The starting design was a 69-residue minibinder of four helices, modelled against a zinc ribbon domain-containing protein from Pirellulaceae. Nothing was measured in a lab: both the structures and the effect of each mutation were computed.

Target sequence: MTADTYDDDVALRAYVLQHFPHLMTPLERRVTEYSAPIVGDSDHPKILKLHEYLEERDGHVDDADVLTAFQDPHEDRVANAVDRVLETRRDDLIENRCSQCQRLVRTPVAKQCLWCGYDWH

Starting binder: QDFDAYKGLSKKEALTALFKYARDLAQELKDQGAPQKDIDNVQRLINNTRKMLKNAFGDQFGVFARILQ

Predicted starting complex, target first:
């Protein structure tokens, strides 16, 4: 009795998120987090200073773009970022696929498919 | 708060310092009766920073661990 739960679209999306976040824009990285970063529309001076620090750390992103993106649920923000990477940057991915079963392996550098067991060291 | 001092810290130390500062700031905002949006924004930062620390301590394959170097 064997169950196969591999879904290539699900695997590819997780693979992009885990190994290729550098292909995402600063906005995409900012808005795929579970919680919103601080935006600079506050009157409170400590929040403004904190926002300045976060922009220095993470790169500048327009507050209006962040607020617009956060109108969508987290799941959709993640899906939109991955969609853009797959639509526009797919050639920059290292799609490490098993030659025997064509499934994505766990990392870009793995030498064994844990799905079918093939080992190509 | 002098965030330039964070530049001399390791990534884990800087995130720990930020986490503690954000928790104190959230309490300060609550004590002052600040708008709820300001409190919520700082609470979101607390939650995000906690997740980044969890990834740095327990799982080196987290997205932020790879981005933050």
């Amino acid at each position: 009795m064997t169950a196969d739960t591999y879904d290539d679209d699900v695997a590819l999306r997780a693979y992009v998120l885990q190994h290729f976040p550098h292909l995402m824009t600063p906005l995409e990285r900012r808005v795929t987090e579970y919680s919103a970063p601080i935006v600079g529309d506050s009157d409170h001076p400590k929040i403004l200073k904190l926002h300045e620090y976060l922009e220095e750390r993470d790169g500048h992103v327009d507050d209006a773009d962040v607020l617009t993106a956060f109108q969508d649920p987290h799941e959709d923000r993640v899906a939109n970022a991955v969609d853009r990477v797959l639509e526009t940057r797919r050639d920059d991915l290292i799609e490490n696929r098993c030659s025997q079963c064509q499934r994505l392996v766990r990392t870009p550098v793995a030498k064994q498919c844990l799905w079918c067991g093939y080992d190509w060291h | 708060q002098d965030f330039d001092a964070y530049k001399g810290l390791s990534k884990k130390e800087a995130l720990t310092a930020l986490f503690k500062y954000a928790r104190d700031l959230a309490q300060e905002l609550k004590d002052q009766g600040a708008p709820q949006k300001d409190i919520d924004n700082v609470q979101r930062l607390i939650n995000n920073t906690r997740k980044m620390l969890k990834n740095a301590f327990g799982d080196q394959f987290g997205v932020f661990a790879r981005i933050l170097q």

The binder's first three helices gathered around a target helix, with binder Phe3, Tyr6, Leu18, Tyr21 and Leu45 covering a patch formed by target Leu50, Tyr53 and Leu54. Polar contacts accompanied this packing. Binder Glu28 formed a salt bridge with target Lys46, while binder Asp38 and Asn48 hydrogen-bonded to target Ser42 and Glu33, respectively. This design was the first template, meaning the best design so far, from which each mutant was made.

## Mutant 1: p.Lys7Glu/p.Val42Ala

The predicted interaction of p.Lys7Glu/p.Val42Ala was far weaker than the template's. Binder Lys7, in helix 1, had grazed target Glu56, and binder Val42, in helix 3, had rested on target Ile47. Charge repulsion and lost packing were both plausible causes, but the mutant could not be placed reliably and neither mutation was tested alone. Both were dropped.

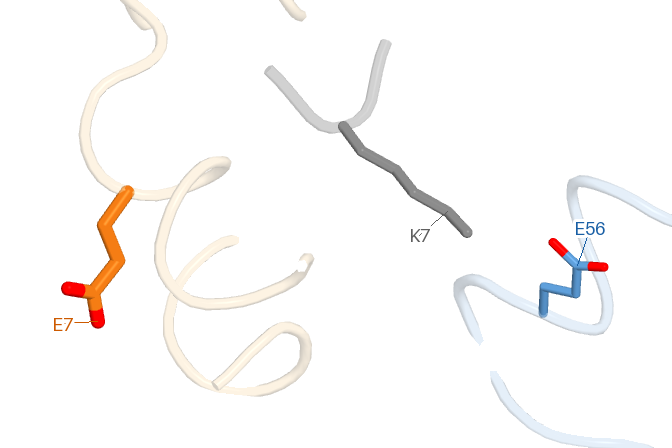
p.Lys7Glu overlaid on the template's pose near target Glu56, with the old side chain gray, the new one orange and target residues blue. In every panel, a dashed line is a polar contact in that particular model; some don't hold up in repeat predictions, and the text doesn't count them.

## Mutant 2: p.Arg66Phe

p.Arg66Phe left the modelled stability of the complex about unchanged. Neither side chain at this helix 4 position made lasting contact with the target, which may explain why trading a charge for an aromatic ring mattered so little. Arg66 stayed in the template.

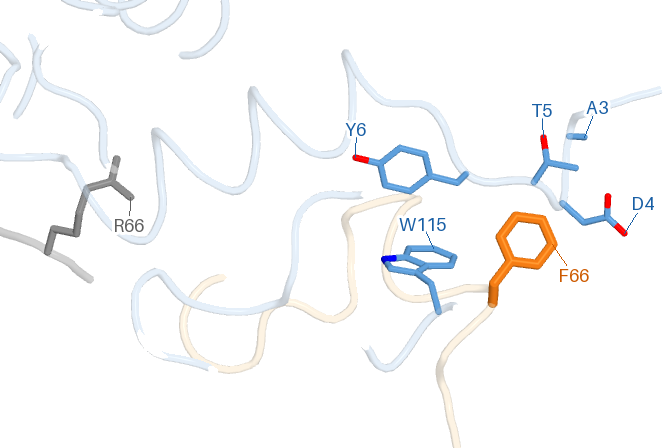
p.Arg66Phe, with the old binder overlaid on the new pose, showing target Thr5, Tyr6 and Trp115.

## Mutant 3: p.Asp38His

Relative to the template, p.Asp38His was predicted to bind far worse. Binder Asp38, in helix 3, had hydrogen-bonded to target Ser42 while lying against target Ile47. A bulkier, mostly neutral ring may be a poor substitute for a compact carboxylate here, though no trustworthy pose emerged to show it. The mutation was discarded.

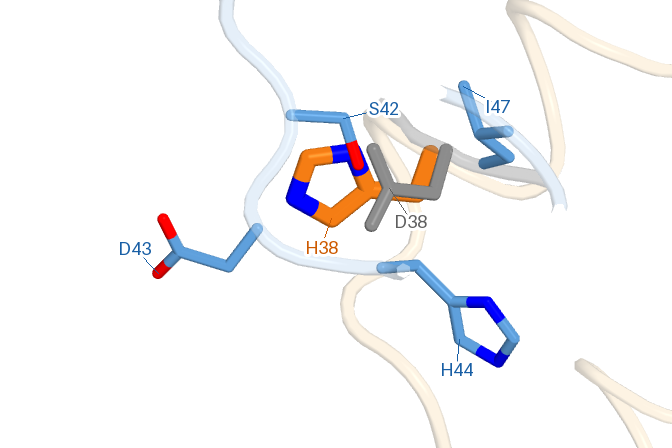
p.Asp38His overlaid on the template's pose, with target Ser42, His44 and Ile47.

## Mutant 4: p.Asn48Asp

With p.Asn48Asp, the binder was expected to bind far better. In helix 3, binder Asn48 had hydrogen-bonded to target Glu33. The aspartate instead formed a salt bridge with target Arg77, hydrogen-bonded to the backbone of target Ala36 and touched target Ser35. The two side chains are nearly the same size, so the added charge was the likely cause.

The pose also shifted: binder Asn41 reached target Ile38 and Val39, binder Lys51 met target His74, and binder Val42 drew away from target Ile47. This mutant became the template.

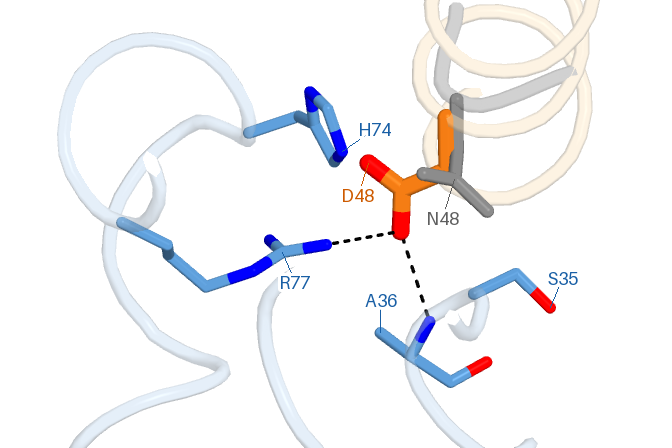
p.Asn48Asp, with the old binder overlaid on the new pose, showing target Ser35, Ala36, His74 and Arg77.

## Mutant 5: p.Leu18Trp

In the prediction, p.Leu18Trp impaired recognition of the target. Binder Leu18, in helix 2, had leaned on target Tyr53, and tryptophan reached target Leu50 and Leu54 as well. However, binder Tyr6 lost target Tyr53, and binder Lys7 lost a salt bridge to target Glu56. The large ring apparently won its contacts at its neighbours' expense, and leucine was retained.

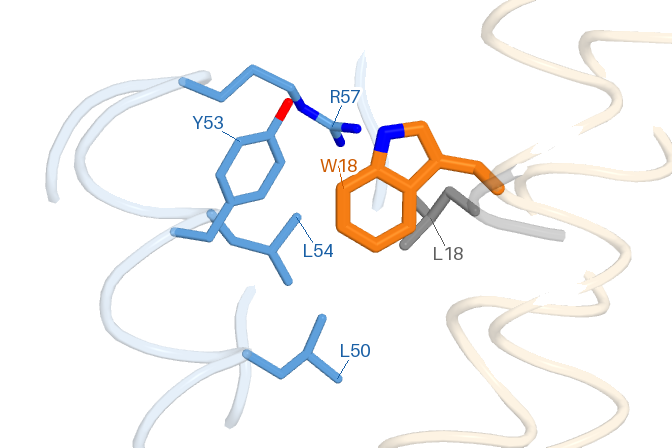
p.Leu18Trp beside target Leu50, Tyr53, Leu54 and Arg57.

## Mutant 6: p.Met52Gln

The p.Met52Gln mutant roughly kept the template's computed binding strength. Binder Met52, in helix 3, had lain against target Tyr34 and Ser35. Glutamine touched target Glu33 and Tyr34 and hydrogen-bonded to target Ser35, suggesting that this stretch accepted a polar side chain of similar length. The template was unchanged.

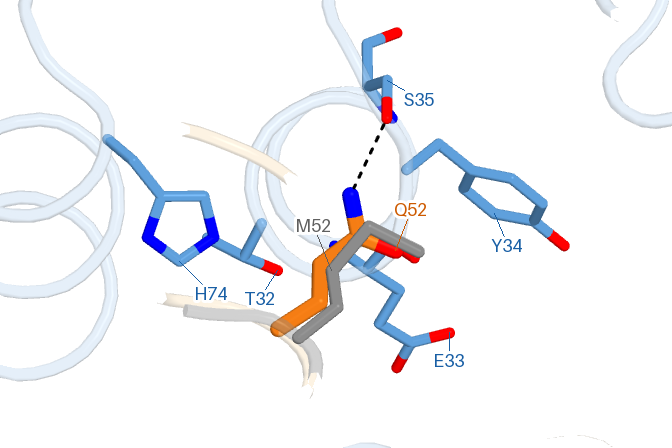
p.Met52Gln with target Glu33, Tyr34, Ser35 and His74.

## Mutant 7: p.Glu28Ala

p.Glu28Ala made little difference to the predicted stability of the complex. Binder Glu28, in helix 2, had paired with target Lys46, a contact alanine could not keep. Surface salt bridges often contribute little because water competes for the charges, and a new one between binder Lys51 and target Glu75 may also have compensated. The mutation was not kept.

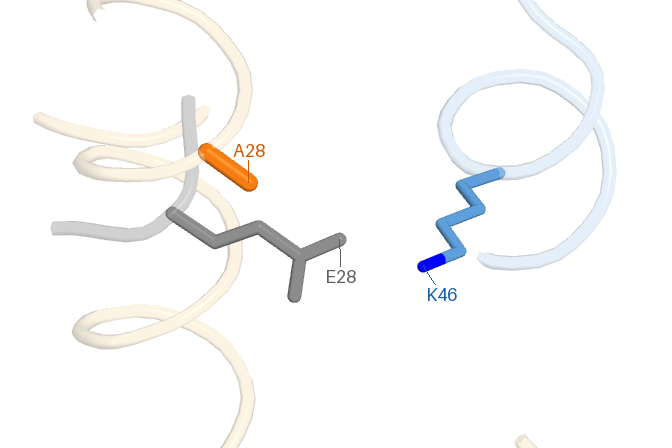
p.Glu28Ala near target Lys46.

## Mutant 8: p.Val42Leu

Compared with the template, p.Val42Leu was predicted to bind about the same. Binder Val42 now only skimmed target Ile47 and Leu50. The longer leucine settled against target Ile47, as did binder Leu29, while binder Glu28 lost its packing against target Lys46. The added hydrophobic contact brought no clear benefit, so valine remained.

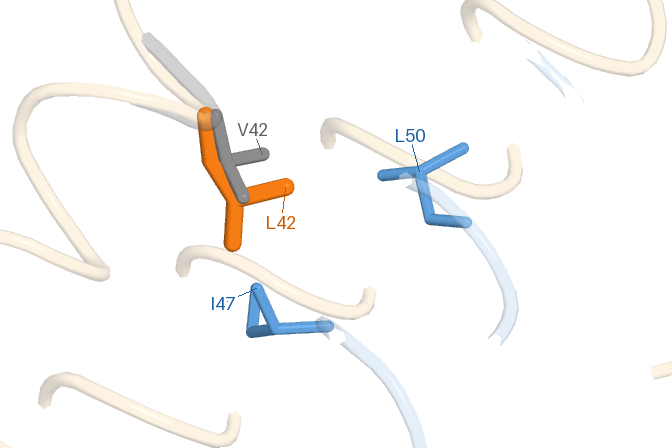
p.Val42Leu with target Ile47 and Leu50.

## Mutant 9: p.Asp38Leu

With p.Asp38Leu, binding was expected to be far worse. Leucine still touched target Ile47 but could not hydrogen-bond to target Ser42. The pose moved, and although helix 2 gained contacts, binder Lys37, Asn41 and Leu45 lost theirs with target Asp41, Ile38 and Leu54, respectively. Together with the histidine result, this suggested that the aspartate's hydrogen bond helped position helix 3. The template kept Asp38.

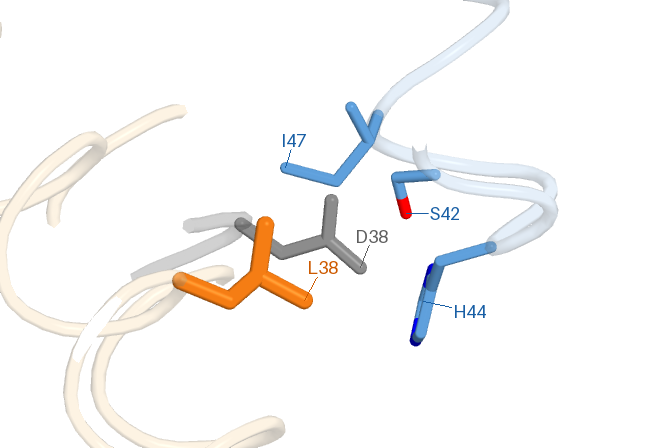
p.Asp38Leu beside target Ser42, His44 and Ile47.

## Mutant 10: p.Tyr6Trp/p.Asn55Tyr

As modelled, p.Tyr6Trp/p.Asn55Tyr left recognition of the target about as it was. In helix 1, tryptophan lay on target Tyr53 just as tyrosine had. In helix 3, binder Asn55 had scarcely reached target Leu17 and His74, whereas tyrosine pressed against both and target Val78, with a backbone hydrogen bond to target Gln18. Elsewhere, binder Leu18 lost target Tyr53, and binder Asp48 and Met52 lost target Ser35. Gains and losses may have cancelled, and the pair was not adopted.

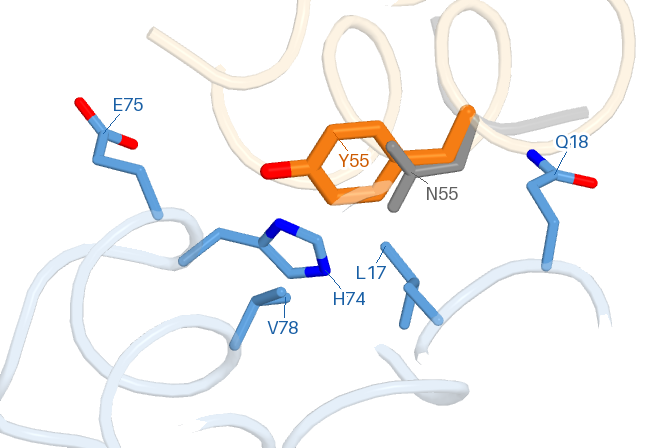
p.Asn55Tyr with target Leu17, Gln18, His74 and Val78.

## Mutant 11: p.Lys51Ser/p.Asn55Tyr

The predicted interaction of p.Lys51Ser/p.Asn55Tyr gained strength over the template's. Binder Lys51, in helix 3, had simply rested on target His74, while serine added hydrogen bonds to target His74 and Glu75. One turn along, binder Tyr55 nestled among target Val10, Arg13, Ala14, Leu17, Glu75 and Val78, with hydrogen bonds to target Glu75 and, through the backbone, Gln18.

The small serine may have let the ring seat more fully than in the previous mutant, but neither mutation was tested alone. Both entered the template.

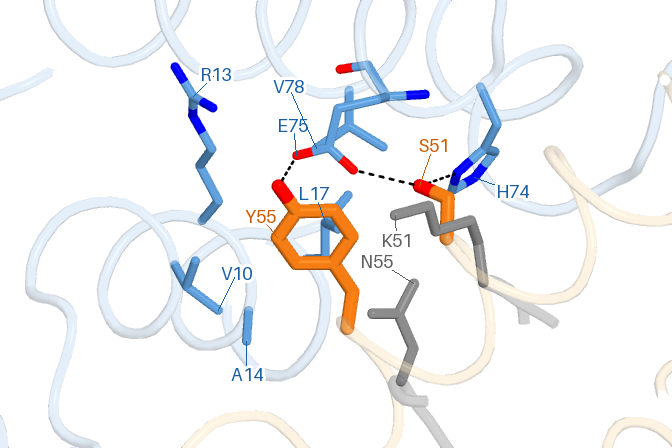
p.Lys51Ser/p.Asn55Tyr with target Val10, Arg13, Ala14, Leu17, His74, Glu75 and Val78.

## Mutant 12: p.Tyr55Phe

p.Tyr55Phe left the computed stability of the complex essentially unchanged. Phenylalanine kept the packing against target Arg13, Ala14, Leu17 and Val78, although hydrogen bonds from binder positions 55 and 51 to target Glu75 were lost. The tyrosine hydroxyl therefore seemed dispensable. The template retained Tyr55.

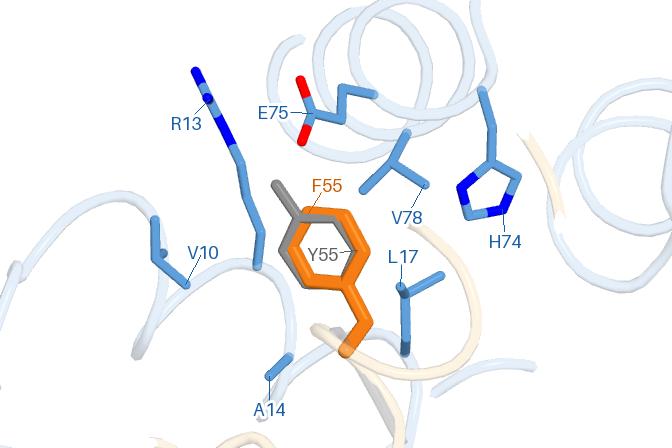
p.Tyr55Phe among target Arg13, Ala14, Leu17, His74, Glu75 and Val78.

## Mutant 13: p.Tyr21Asn

Relative to the template, p.Tyr21Asn was predicted to bind worse. Binder Tyr21, in helix 2, had only brushed target Lys46, and asparagine made no persistent contact, so direct contacts did not explain the result. Binder Arg44, Leu45 and Asp48 all lost some packing against the target, hinting that the ring supported helix 3. The mutation was dropped.

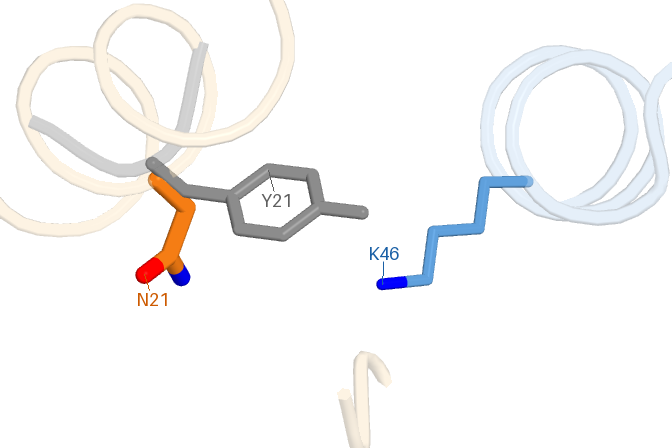
p.Tyr21Asn near target Lys46.

## Mutant 14: p.Leu18Glu/p.Asp38His

With p.Leu18Glu/p.Asp38His, the binder was expected to bind worse. Binder position 18 traded packing against target Tyr53 for a salt bridge with target Arg57. Binder His38 touched target Ser42 and Ile47 but lacked the aspartate's hydrogen bond, and the pose shifted. Histidine had hurt on its own in an earlier template and probably contributed here, while the glutamate's effect could not be separated. Neither was kept.

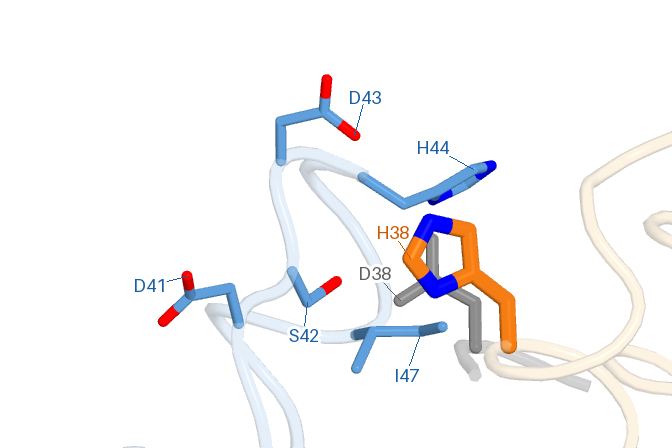
p.Asp38His with target Asp41, Ser42, His44 and Ile47.

## Mutant 15: p.Asn41Ser

According to the prediction, p.Asn41Ser left recognition of the target intact. Like the asparagine it replaced in helix 3, serine lay against target Ile38 and hydrogen-bonded to the backbone of target Val39. Either small polar side chain seemed able to serve this loop, and the template kept Asn41.

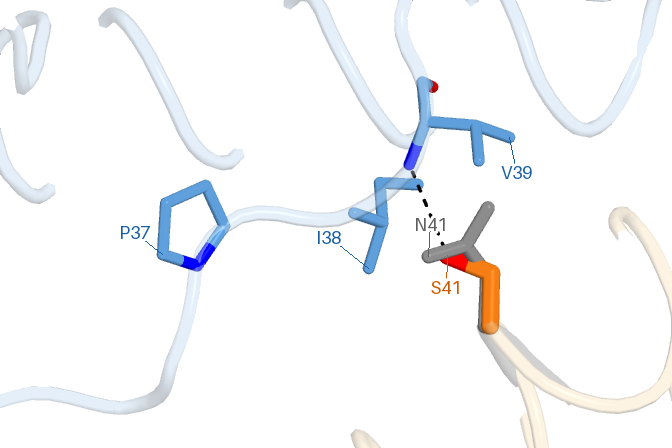
p.Asn41Ser beside target Pro37, Ile38 and Val39.

## Mutant 16: p.Phe61Pro

The modelled interaction of p.Phe61Pro was stronger than the template's. Binder Phe61, in helix 4, had made only glancing contact with target Thr5, whereas proline fitted against target Thr5 and Trp115. Proline often packs well against aromatic rings and is tolerated near the start of a helix, and either property may have helped. This mutant became the template.

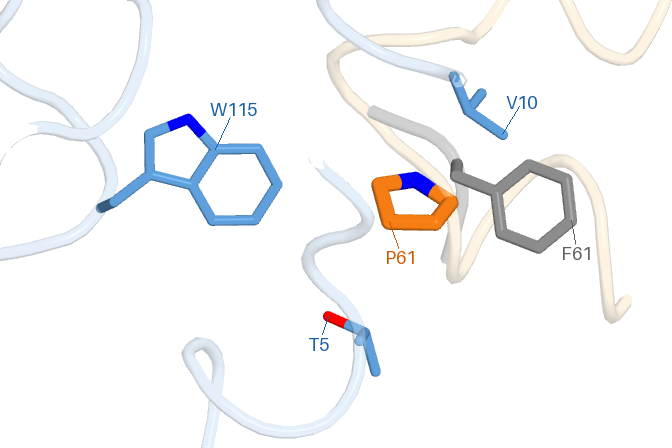
p.Phe61Pro with target Thr5, Val10 and Trp115.

## Mutant 17: p.Asp59Ser

p.Asp59Ser left the predicted complex about as stable as before. Binder Asp59, in the loop before helix 4, had formed a salt bridge with target Arg106, while serine hardly reached target Arg106 or Trp115. This charge pair apparently contributed little. The mutation was not carried forward.

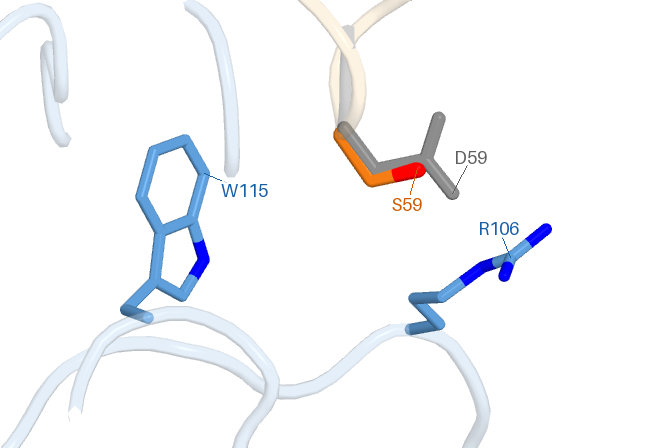
p.Asp59Ser near target Arg106 and Trp115.

## The design and its target

The best design overall was mutant 16, which carried p.Asn48Asp/p.Lys51Ser/p.Asn55Tyr/p.Phe61Pro and was predicted to bind far better than the start, with a confidently modelled interface.

Final binder: QDFDAYKGLSKKEALTALFKYARDLAQELKDQGAPQKDIDNVQRLINDTRSMLKYAFGDQPGVFARILQ

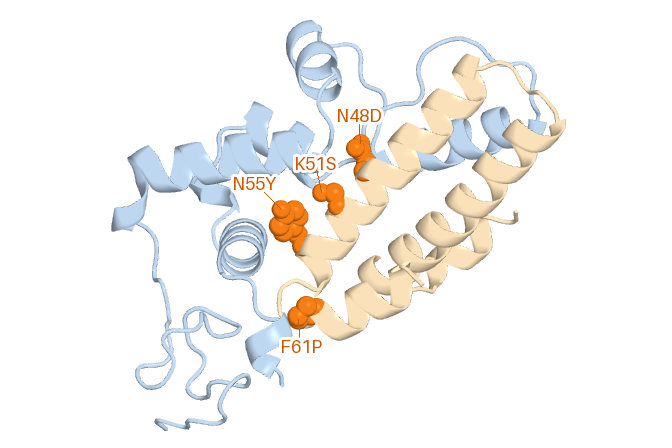
The final complex, with the target pale blue, the binder pale orange and the side chains that differ from the start as orange spheres.

The predictions favored a binder anchored along helix 3, with aspartate at position 38 to hydrogen-bond to target Ser42 and aspartate at 48 to pair with target Arg77. They also favored serine at binder position 51, beside target His74 and Glu75, together with tyrosine or phenylalanine at 55 against target Leu17 and Val78. Beyond that helix, they preferred binder Pro61 against target Trp115, a moderately sized Leu18 on target Tyr53, and the ring of binder Tyr21.

The substitutions tried singly at binder positions 28, 41, 42, 52, 59 and 66 made little predicted difference. The changes to avoid in the binder were histidine or leucine at 38, tryptophan at 18, asparagine at 21, and the combination of glutamate at 7 with alanine at 42.